# Antibody Fv variants against a putative transcriptional regulator from Lactobacillales

The target was a putative transcriptional regulator from Lactobacillales: MFPERLKSLRLEANLTQKQVAEKLNMSQPAYQSWESGKRKPGEETLNKFANFFSVSIDYLLGKTDNRKSDEINLSEFEILYRKTSKNLTEQQKKDLEEVLKEVLIERQKLIEEKKKTGWN

The starting Fv, with VH and VL each numbered sequentially, was: VH: QVQLVQSGAEVKKPGSSVKVSCKASGYTPRLYSISWVRQAPGQGLEWIGGIIVLYELANYNAKFQGRVTITVDKSTTTAYMELSSLRSEDTAVYFCARMNLDTPYNGLDVWGQGTTVTVSS VL: DIQMTQSPSSLSASVGDRVTITCKASQSVSSDLAWYQQKPGKAPKFLIYAASYRASGVPDRFSGSGSGTDFTLTISSLQPEDFATYFCQQYYSDPYTFGQGTKLEIK

Computed backbone of the complex, before any changes:
């Protein structure tokens, strides 16, 4: 689980193994050893990858399909806020912020539940 | 599974009004908009306006401001577009289309079948 | 208002050809750009969203690219069912605007 999830996260970020290694101050052969499964990561290594890819250690280890429980993607929030907040009153804008947080959290939870029961 | 079903064709005289309905069936997201887009014969697509259903908040293309009213009945999931002071150049097919606002990766993903409005004397 | 200009306005091509349609915005629309396919007498069909993502059920011969002001729709190997009119549309800001359309005809 860990090697496959690490590789998937790197590919989603459009990064080469060399690029990730450089950003984390390690050699490419060292990074490749994690992605290939040749080495089991310790706590320090798990924290480093979790922070870099913005995911939980439990996600990296395959103990959950939730990348980060109850955390929303700020970029997605800002895009949706721009699209929906036009011509709202200030009170409606405050209410919209709460609605968007709920919507993005619900979307993330639904995606994770569908993975647990299988996509069909 | 999501469908937008529009009301039937209309023949109208200049100066009158038309009200087209658009009923959503199937899954509706919590946050979505319905847009109205028209296409005159042999012409391109023109956005008339849209409504964010949750807030019942309509926005209009300035070209139609003052002549168009977009509303929604949330209990029936039906949107309406009413265009007044009709002219012959308003002859077109009028489409409704949905944008899902539960995701930033969106567009007008579901379209109604279109409603032909003919304005003739 | 953001003007969307498509090029070419019409195109004749043969089955199997690679075709490219461009769409230029008068100001940046980020990646809020969709492409639609429309056949005569039908509603537009959702084809590409967010400049480069294919809608569900769209064959992988269709691809979109670009951001900001310059966008491209490519059909890598034209099929008989692809002869239609194609529209780009920005949904970055109101009013949403469409390109004038590109009519793709069989040669």
């Amino acid at each position: 689980m860990f090697p496959e999830r690490l590789k998937s996260l790197r590919l989603e970020a459009n990064l080469t193994q060399k690029q990730v290694a450089e950003k984390l101050n390690m050699s490419q052969p060292a990074y490749q050893s994690w992605e290939s499964g040749k080495r089991k990561p310790g706590e320090e290594t798990l924290n480093k990858f979790a922070n870099f890819f913005s995911v939980s250690i439990d996600y990296l280890l395959g103990k959950t399909d939730n990348r980060k429980s109850d955390e929303i993607n700020l970029s997605e929030f800002e895009i949706l806020y721009r699209k929906t907040s036009k011509n709202l009153t200030e009170q409606q804008k405050k209410d919209l912020e709460e609605v968007l947080k709920e919507v993005l959290i619900e979307r993330q939870k639904l995606i994770e539940e569908k993975k647990k029961t299988g996509w069909n | 599974q999501v469908q937008l079903v529009q009301s039937g064709a209309e023949v109208k005289k200049p100066g009158s009004s038309v009200k087209v309905s658009c009923k959503a069936s199937g899954y509706t997201p919590r946050l979505y908009s319905i847009s109205w887009v028209r296409q005159a014969p042999g012409q391109g697509l023109e956005w008339i306006g849209g409504i964010i259903v949750l807030y019942e908040l309509a926005n209009y293309n300035a070209k139609f401001q003052g002549r168009v009213t977009i509303t929604v009945d949330k209990s029936t999931t039906t949107a309406y577009m009413e265009l007044s002071s009709l002219r012959s150049e308003d002859t077109a097919v009028y489409f409704c289309a949905r944008m899902n606002l539960d995701t930033p990766y969106n567009g007008l993903d579901v379209w109604g079948q279109g409603t032909t409005v003919t304005v003739s004397s | 208002d953001i003007q969307m200009t498509q090029s070419p306005s019409s195109l004749s091509a043969s089955v199997g050809d690679r075709v490219t349609i461009t769409c230029k915005a008068s100001q940046s629309v980020s990646s809020d750009l969709a492409w639609y396919q429309q056949k005569p007498g039908k509603a537009p069909k959702f084809l590409i969203y967010a400049a480069s993502y294919r809608a569900s059920g769209v064959p992988d011969r269709f691809s979109g690219s670009g951001s900001g002001t310059d966008f491209t729709l490519t059909i890598s190997s034209l099929q008989p069912e692809d002869f239609a009119t194609y529209f780009c549309q920005q949904y970055y800001s109101d009013p949403y605007t469409f390109g004038q359309g590109t009519k793709l005809e069989i040669k």

All structures and effects on binding here are a model's predictions, presumably reasonable but never measured.

Trial 1. After VH I52N, the binder was predicted to bind tighter. The isoleucine in CDR-H2 had rested against target T84, which the asparagine only grazed. Elsewhere, VH Y55 gained a hydrogen bond to target D95 and VH T103 met target R107, so the benefit may have been indirect. This variant became the working design.

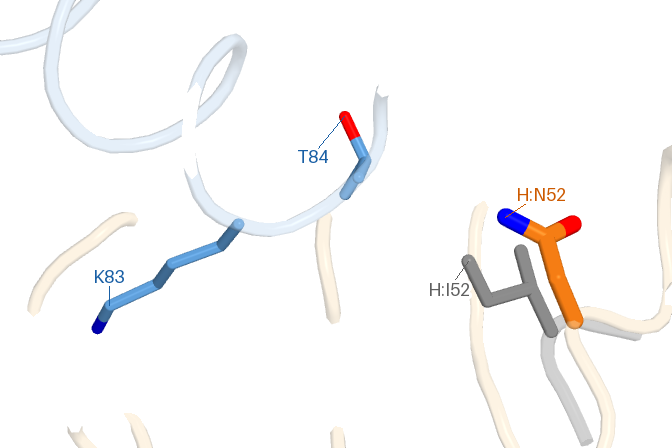
VH I52N beside target K83 and T84, with the old side chain gray, the new one orange and target residues blue. These views use one predicted model apiece and draw its polar contacts as dashes; only those that persist from model to model count as bonds in the text.

Trial 2. The expected effect of VH L54Y with VH D102E on affinity was negligible. Position 54 in CDR-H2 still lay against target V99, and position 102 in CDR-H3 against target V103. Changes nearby may have cancelled out: VH L31 picked up target V99 and L100, for example, while VH L101 lost target T84. Neither mutation was kept.

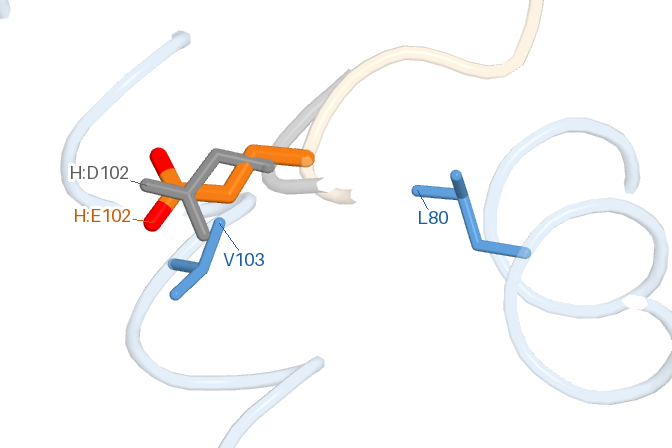
VH D102E with target L80 and V103.

Trial 3. VH Y55I, compared with the working design, gave much looser predicted binding. This CDR-H2 tyrosine had nestled among target L88, Q92 and L96, hydrogen bonding to D95 and the L96 backbone. The variant could not be placed reliably, but isoleucine has neither the ring nor the hydroxyl, and presumably could not maintain that network.

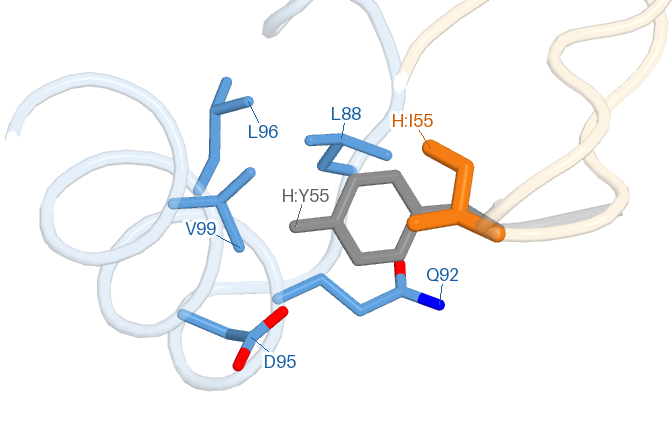
VH Y55I laid onto the earlier design's pose, near target L88, Q92, D95 and L96.

Trial 4. With VH L54Y alone, modelled binding appeared unaffected. Tyrosine covered target V99 as leucine had, while VH L31 gained a contact with that valine and VH T103 lost target R107. Either side chain seemed to offer enough nonpolar surface, and the working design kept its leucine.

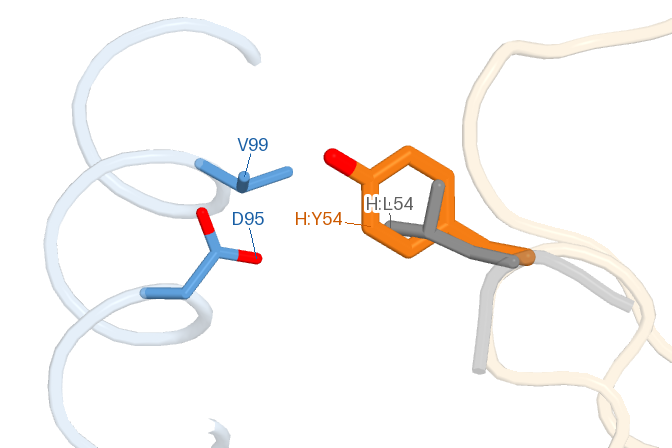
VH L54Y with target D95 and V99.

Trial 5. VH L101V with VL Y92E was predicted to be strongly unfavorable for binding. The CDR-H3 leucine had touched target T84, and the CDR-L3 tyrosine had lain along target R82 with a backbone hydrogen bond to it. No dependable pose emerged. Both replacements offered less surface for packing, which may have mattered, but their effects could not be separated.

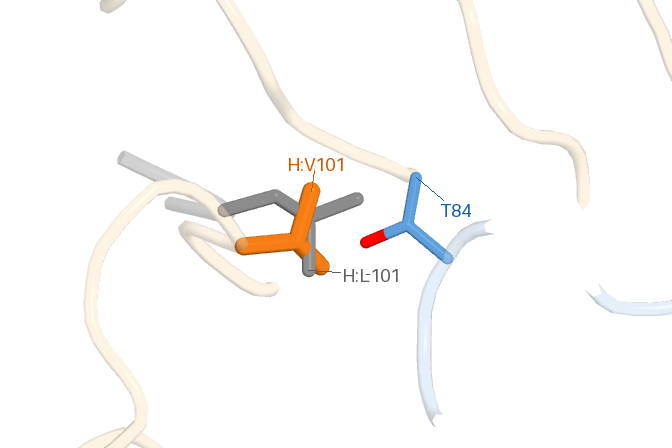
VH L101V next to target T84.

Trial 6. After VH Y105E and VL D32Y, the binder was expected to bind far more loosely. VH Y105 in CDR-H3 had packed against and hydrogen bonded to target E76, while VL D32 in CDR-L1 had formed salt bridges with target R82 and K83. The new arrangement was uncertain, but putting an acid beside E76 and removing the partner of two basic residues could each have hurt.

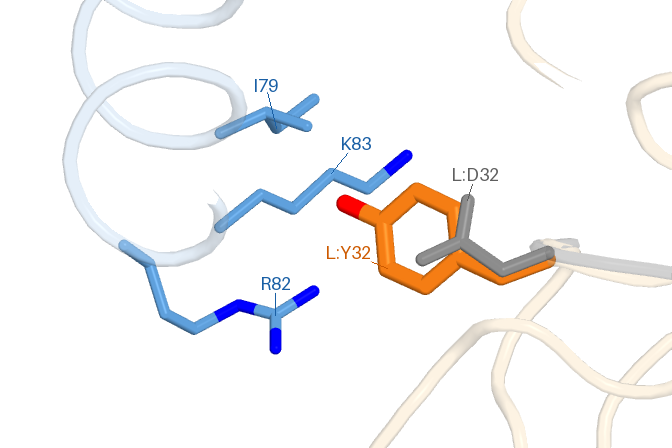
VL D32Y laid onto the earlier design's pose, near target I79, R82 and K83.

Trial 7. Relative to the working design, VH R30N with VH T103D produced looser computed binding. The CDR-H1 arginine had stretched across target V99 and V103 and paired with E102, whereas asparagine only brushed V103. In CDR-H3, the new aspartate turned a packing contact with target R107 into a salt bridge. That apparently did not repay the losses, which included the hydrogen bond from VH Y55 to target D95.

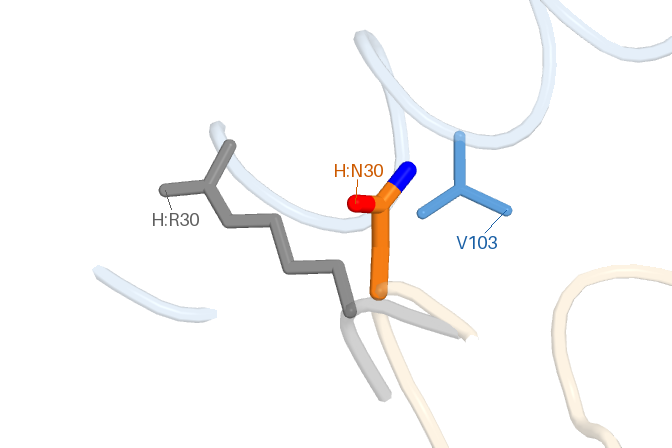
VH R30N near target V103, with the old binder laid onto the new pose.

Trial 8. In the presence of VH Y55L, predicted binding was greatly diminished. There was no trustworthy pose from which to read new contacts. Leucine might have suited target L88 and L96, but its side chain could not replace the tyrosine's hydrogen bonds. Together with the isoleucine result, this suggested that hydrophobicity alone was insufficient here.

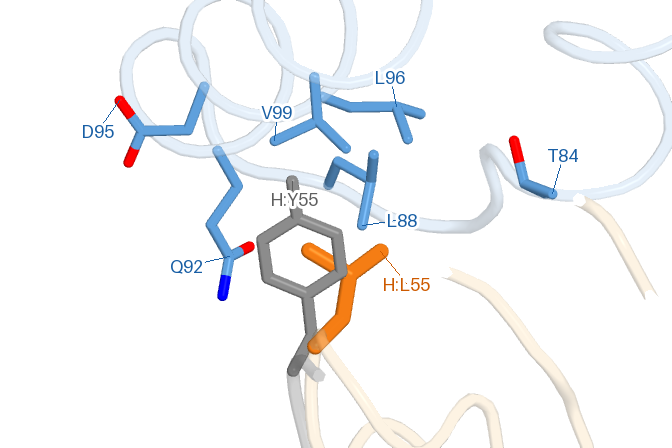
VH Y55L among target L88, Q92, D95, L96 and V99.

Trial 9. VL D32P with VL Y91L was computed to be highly unfavorable for binding. The aspartate had paired with target R82 and K83, while the CDR-L3 tyrosine had hardly reached K83. The variant's position on the target was unresolved. Losing the charge was again a plausible cause, although proline could also have distorted CDR-L1 and the tyrosine may have supported neighboring loops.

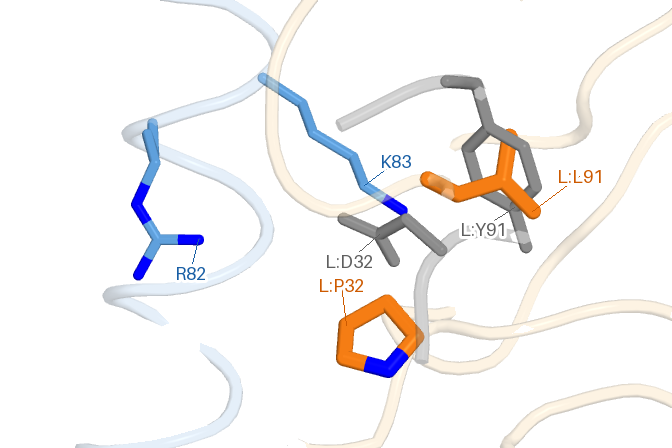
VL D32P and VL Y91L with target R82 and K83.

Trial 10. After VH R30L and VL Y92E, the binder was predicted to hold the target more loosely. Leucine preserved the packing on target V99 and V103 but gave up the salt bridge to E102. The glutamate formed a salt bridge with target R82, replacing the tyrosine's packing and backbone hydrogen bond. Either exchange could have been responsible, and the working design stayed as it was.

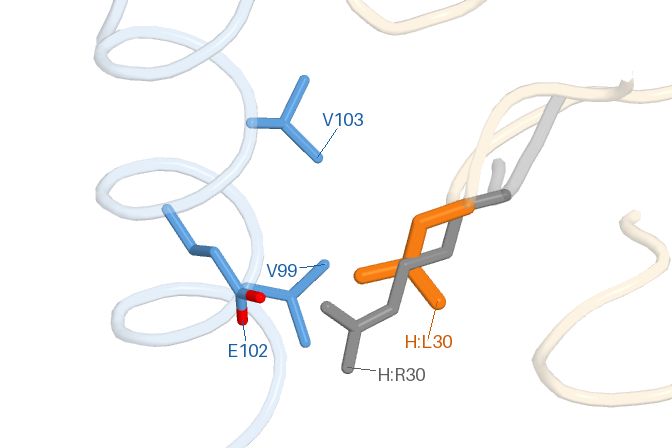
VH R30L with target V99, E102 and V103.

Trial 11. From VH D102T, no appreciable effect on affinity was expected. Threonine sat against target V103 just as aspartate had, though VH Y105 lost its packing on target E76. Since glutamate had also been tolerated, this position seemed to need neither a charge nor an exact length. The mutation was not carried forward.

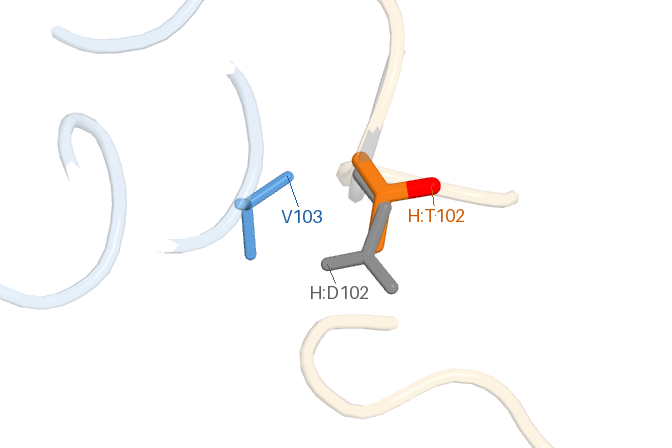
VH D102T beside target V103.

Trial 12. VH L57V, set against the working design, produced tighter predicted binding. Leucine at this CDR-H2 position had contacted target N87, and valine reached both N87 and L88. VH N59 also gained a hydrogen bond to target N87, while VH T103 lost target R107. The shorter side chain may have let CDR-H2 settle more snugly against the target's loop. The mutation joined VH I52N in the working design.

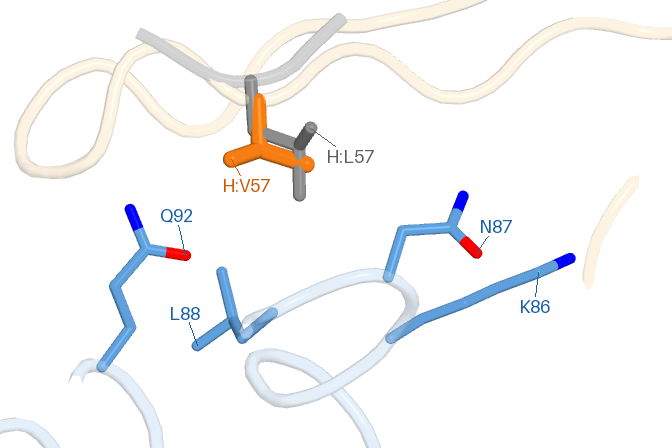
VH L57V with target K86, N87, L88 and Q92.

Trial 13. With VH L54E and VH L101I present, modelled binding appeared sharply diminished. Position 54 traded its packing on target V99 for a negative charge close to target D95, a likely repulsion. The isoleucine only skimmed target L80, T84 and L100, where leucine had packed against T84. The pose also shifted, and VH P104 lost its contact with target I79 and its backbone hydrogen bond to K83. Neither mutation could be blamed alone.

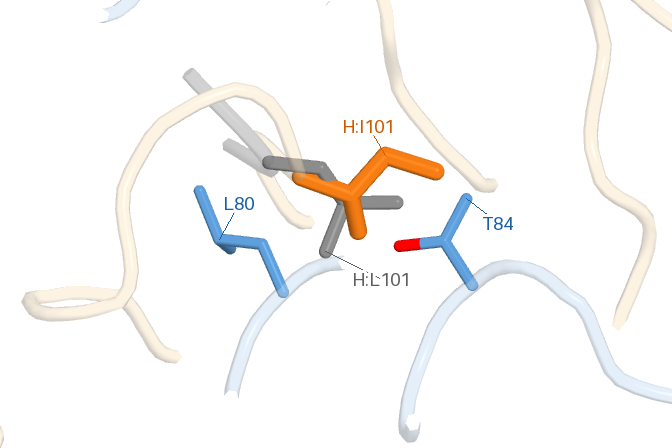
VH L101I with target L80 and T84.

Trial 14. VH P104F was predicted to be unfavorable for binding. The CDR-H3 proline had fitted against target E76, I79 and L80, with a backbone hydrogen bond to K83. Phenylalanine kept E76 and I79 and reached target N47, but lost L80 and that bond. Its neighbor VH Y105 also lost a hydrogen bond to target E76 and packing on R107. The compact, rigid proline had probably held the loop in a shape that suited this helix.

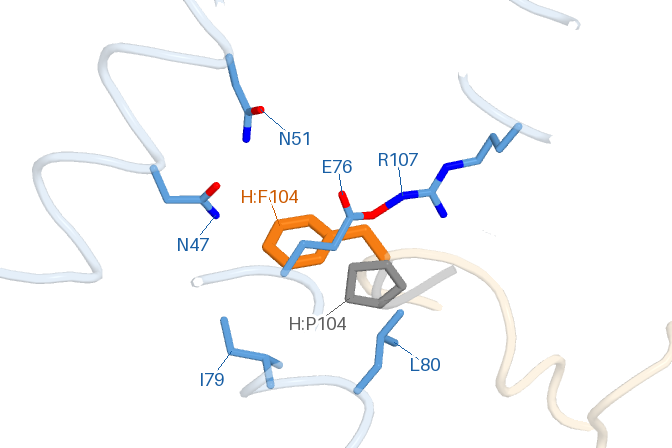
VH P104F near target N47, E76, I79 and L80, with the old binder laid onto the new pose.

Trial 15. After VH Y55N, the binder was expected to bind much more weakly. Asparagine made only a glancing contact with target L88, losing the tyrosine's packing on Q92, D95 and L96 and its hydrogen bonds. VH R30 also slipped off target V99. A small polar residue thus fared as poorly as the aliphatic ones, suggesting that the site needed reach, packing surface and a polar tip together.

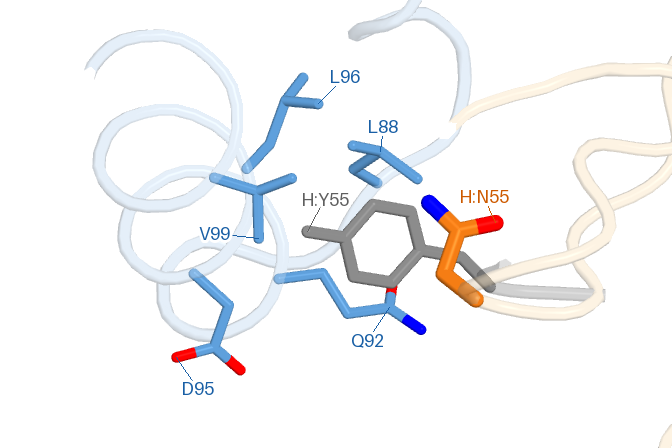
VH Y55N among target L88, Q92, D95, L96 and V99.

Trial 16. The computed effect of VH N52L with VH L101Y on affinity was beneficial. Leucine packed against target T84, which asparagine had scarcely touched, and tyrosine extended the contacts of position 101 from T84 to target L80 and K83. VH L31 gained target T84 and L96, while VH Y105 lost target R107. Fuller coverage of the helix around T84 probably explained the gain, though neither mutation was tested alone. Both entered the working design.

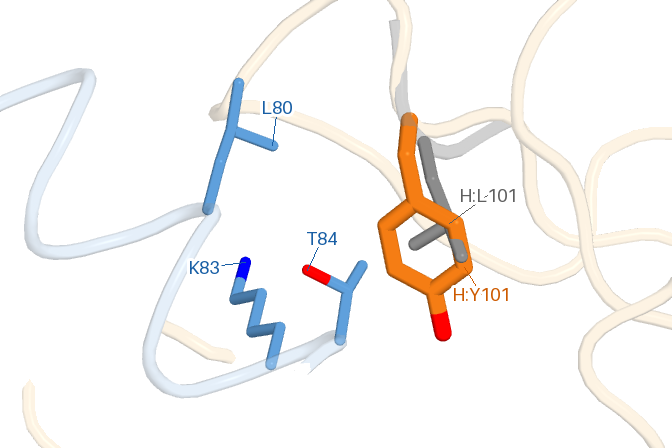
VH L101Y with target L80, K83 and T84.

That variant was the best overall. It differed from the start by VH I52L, L57V and L101Y, and was predicted to bind far better, with a confidently modelled interface. Its sequence was: VH: QVQLVQSGAEVKKPGSSVKVSCKASGYTPRLYSISWVRQAPGQGLEWIGGILVLYEVANYNAKFQGRVTITVDKSTTTAYMELSSLRSEDTAVYFCARMNYDTPYNGLDVWGQGTTVTVSS VL: DIQMTQSPSSLSASVGDRVTITCKASQSVSSDLAWYQQKPGKAPKFLIYAASYRASGVPDRFSGSGSGTDFTLTISSLQPEDFATYFCQQYYSDPYTFGQGTKLEIK

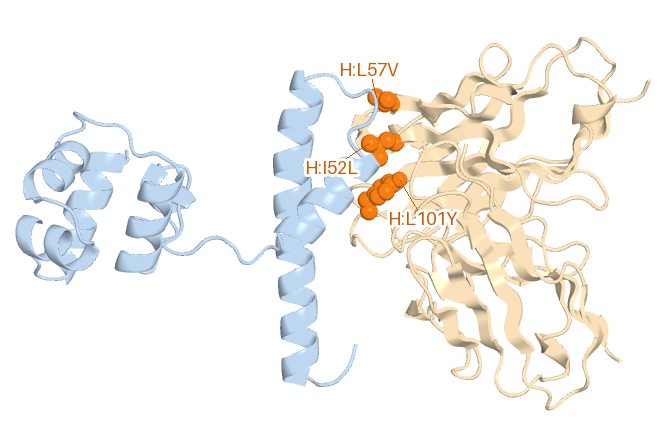
The final complex, with the target pale blue, the binder pale orange and the side chains that differ from the start as orange spheres.

For this target, the predictions favored close packing by VH, flanked by complementary charges. The clearest requirement was tyrosine at VH 55, lying against target L88, Q92 and L96 and hydrogen bonding to D95. Proline was preferred at VH 104 against target E76, I79 and L80, as was a compact valine at VH 57 beside target N87 and L88. Around target T84, the favored combination was VH L52 with VH Y101, although asparagine had beaten isoleucine at 52, so hydrophobicity alone was no guide there.

At the flanks, the best design kept VH R30 opposite target E102, VL D32 opposite target R82 and K83, and the aromatic VL Y92 along R82, though the evidence for these came only from paired mutations. There was some freedom at VH 102, and VH 54 accepted leucine or tyrosine. The predictions argued against aliphatic or small polar residues at VH 55 and a bulky ring at VH 104, and, less directly, against removing the flanking salt bridges or placing acids near target E76 and D95.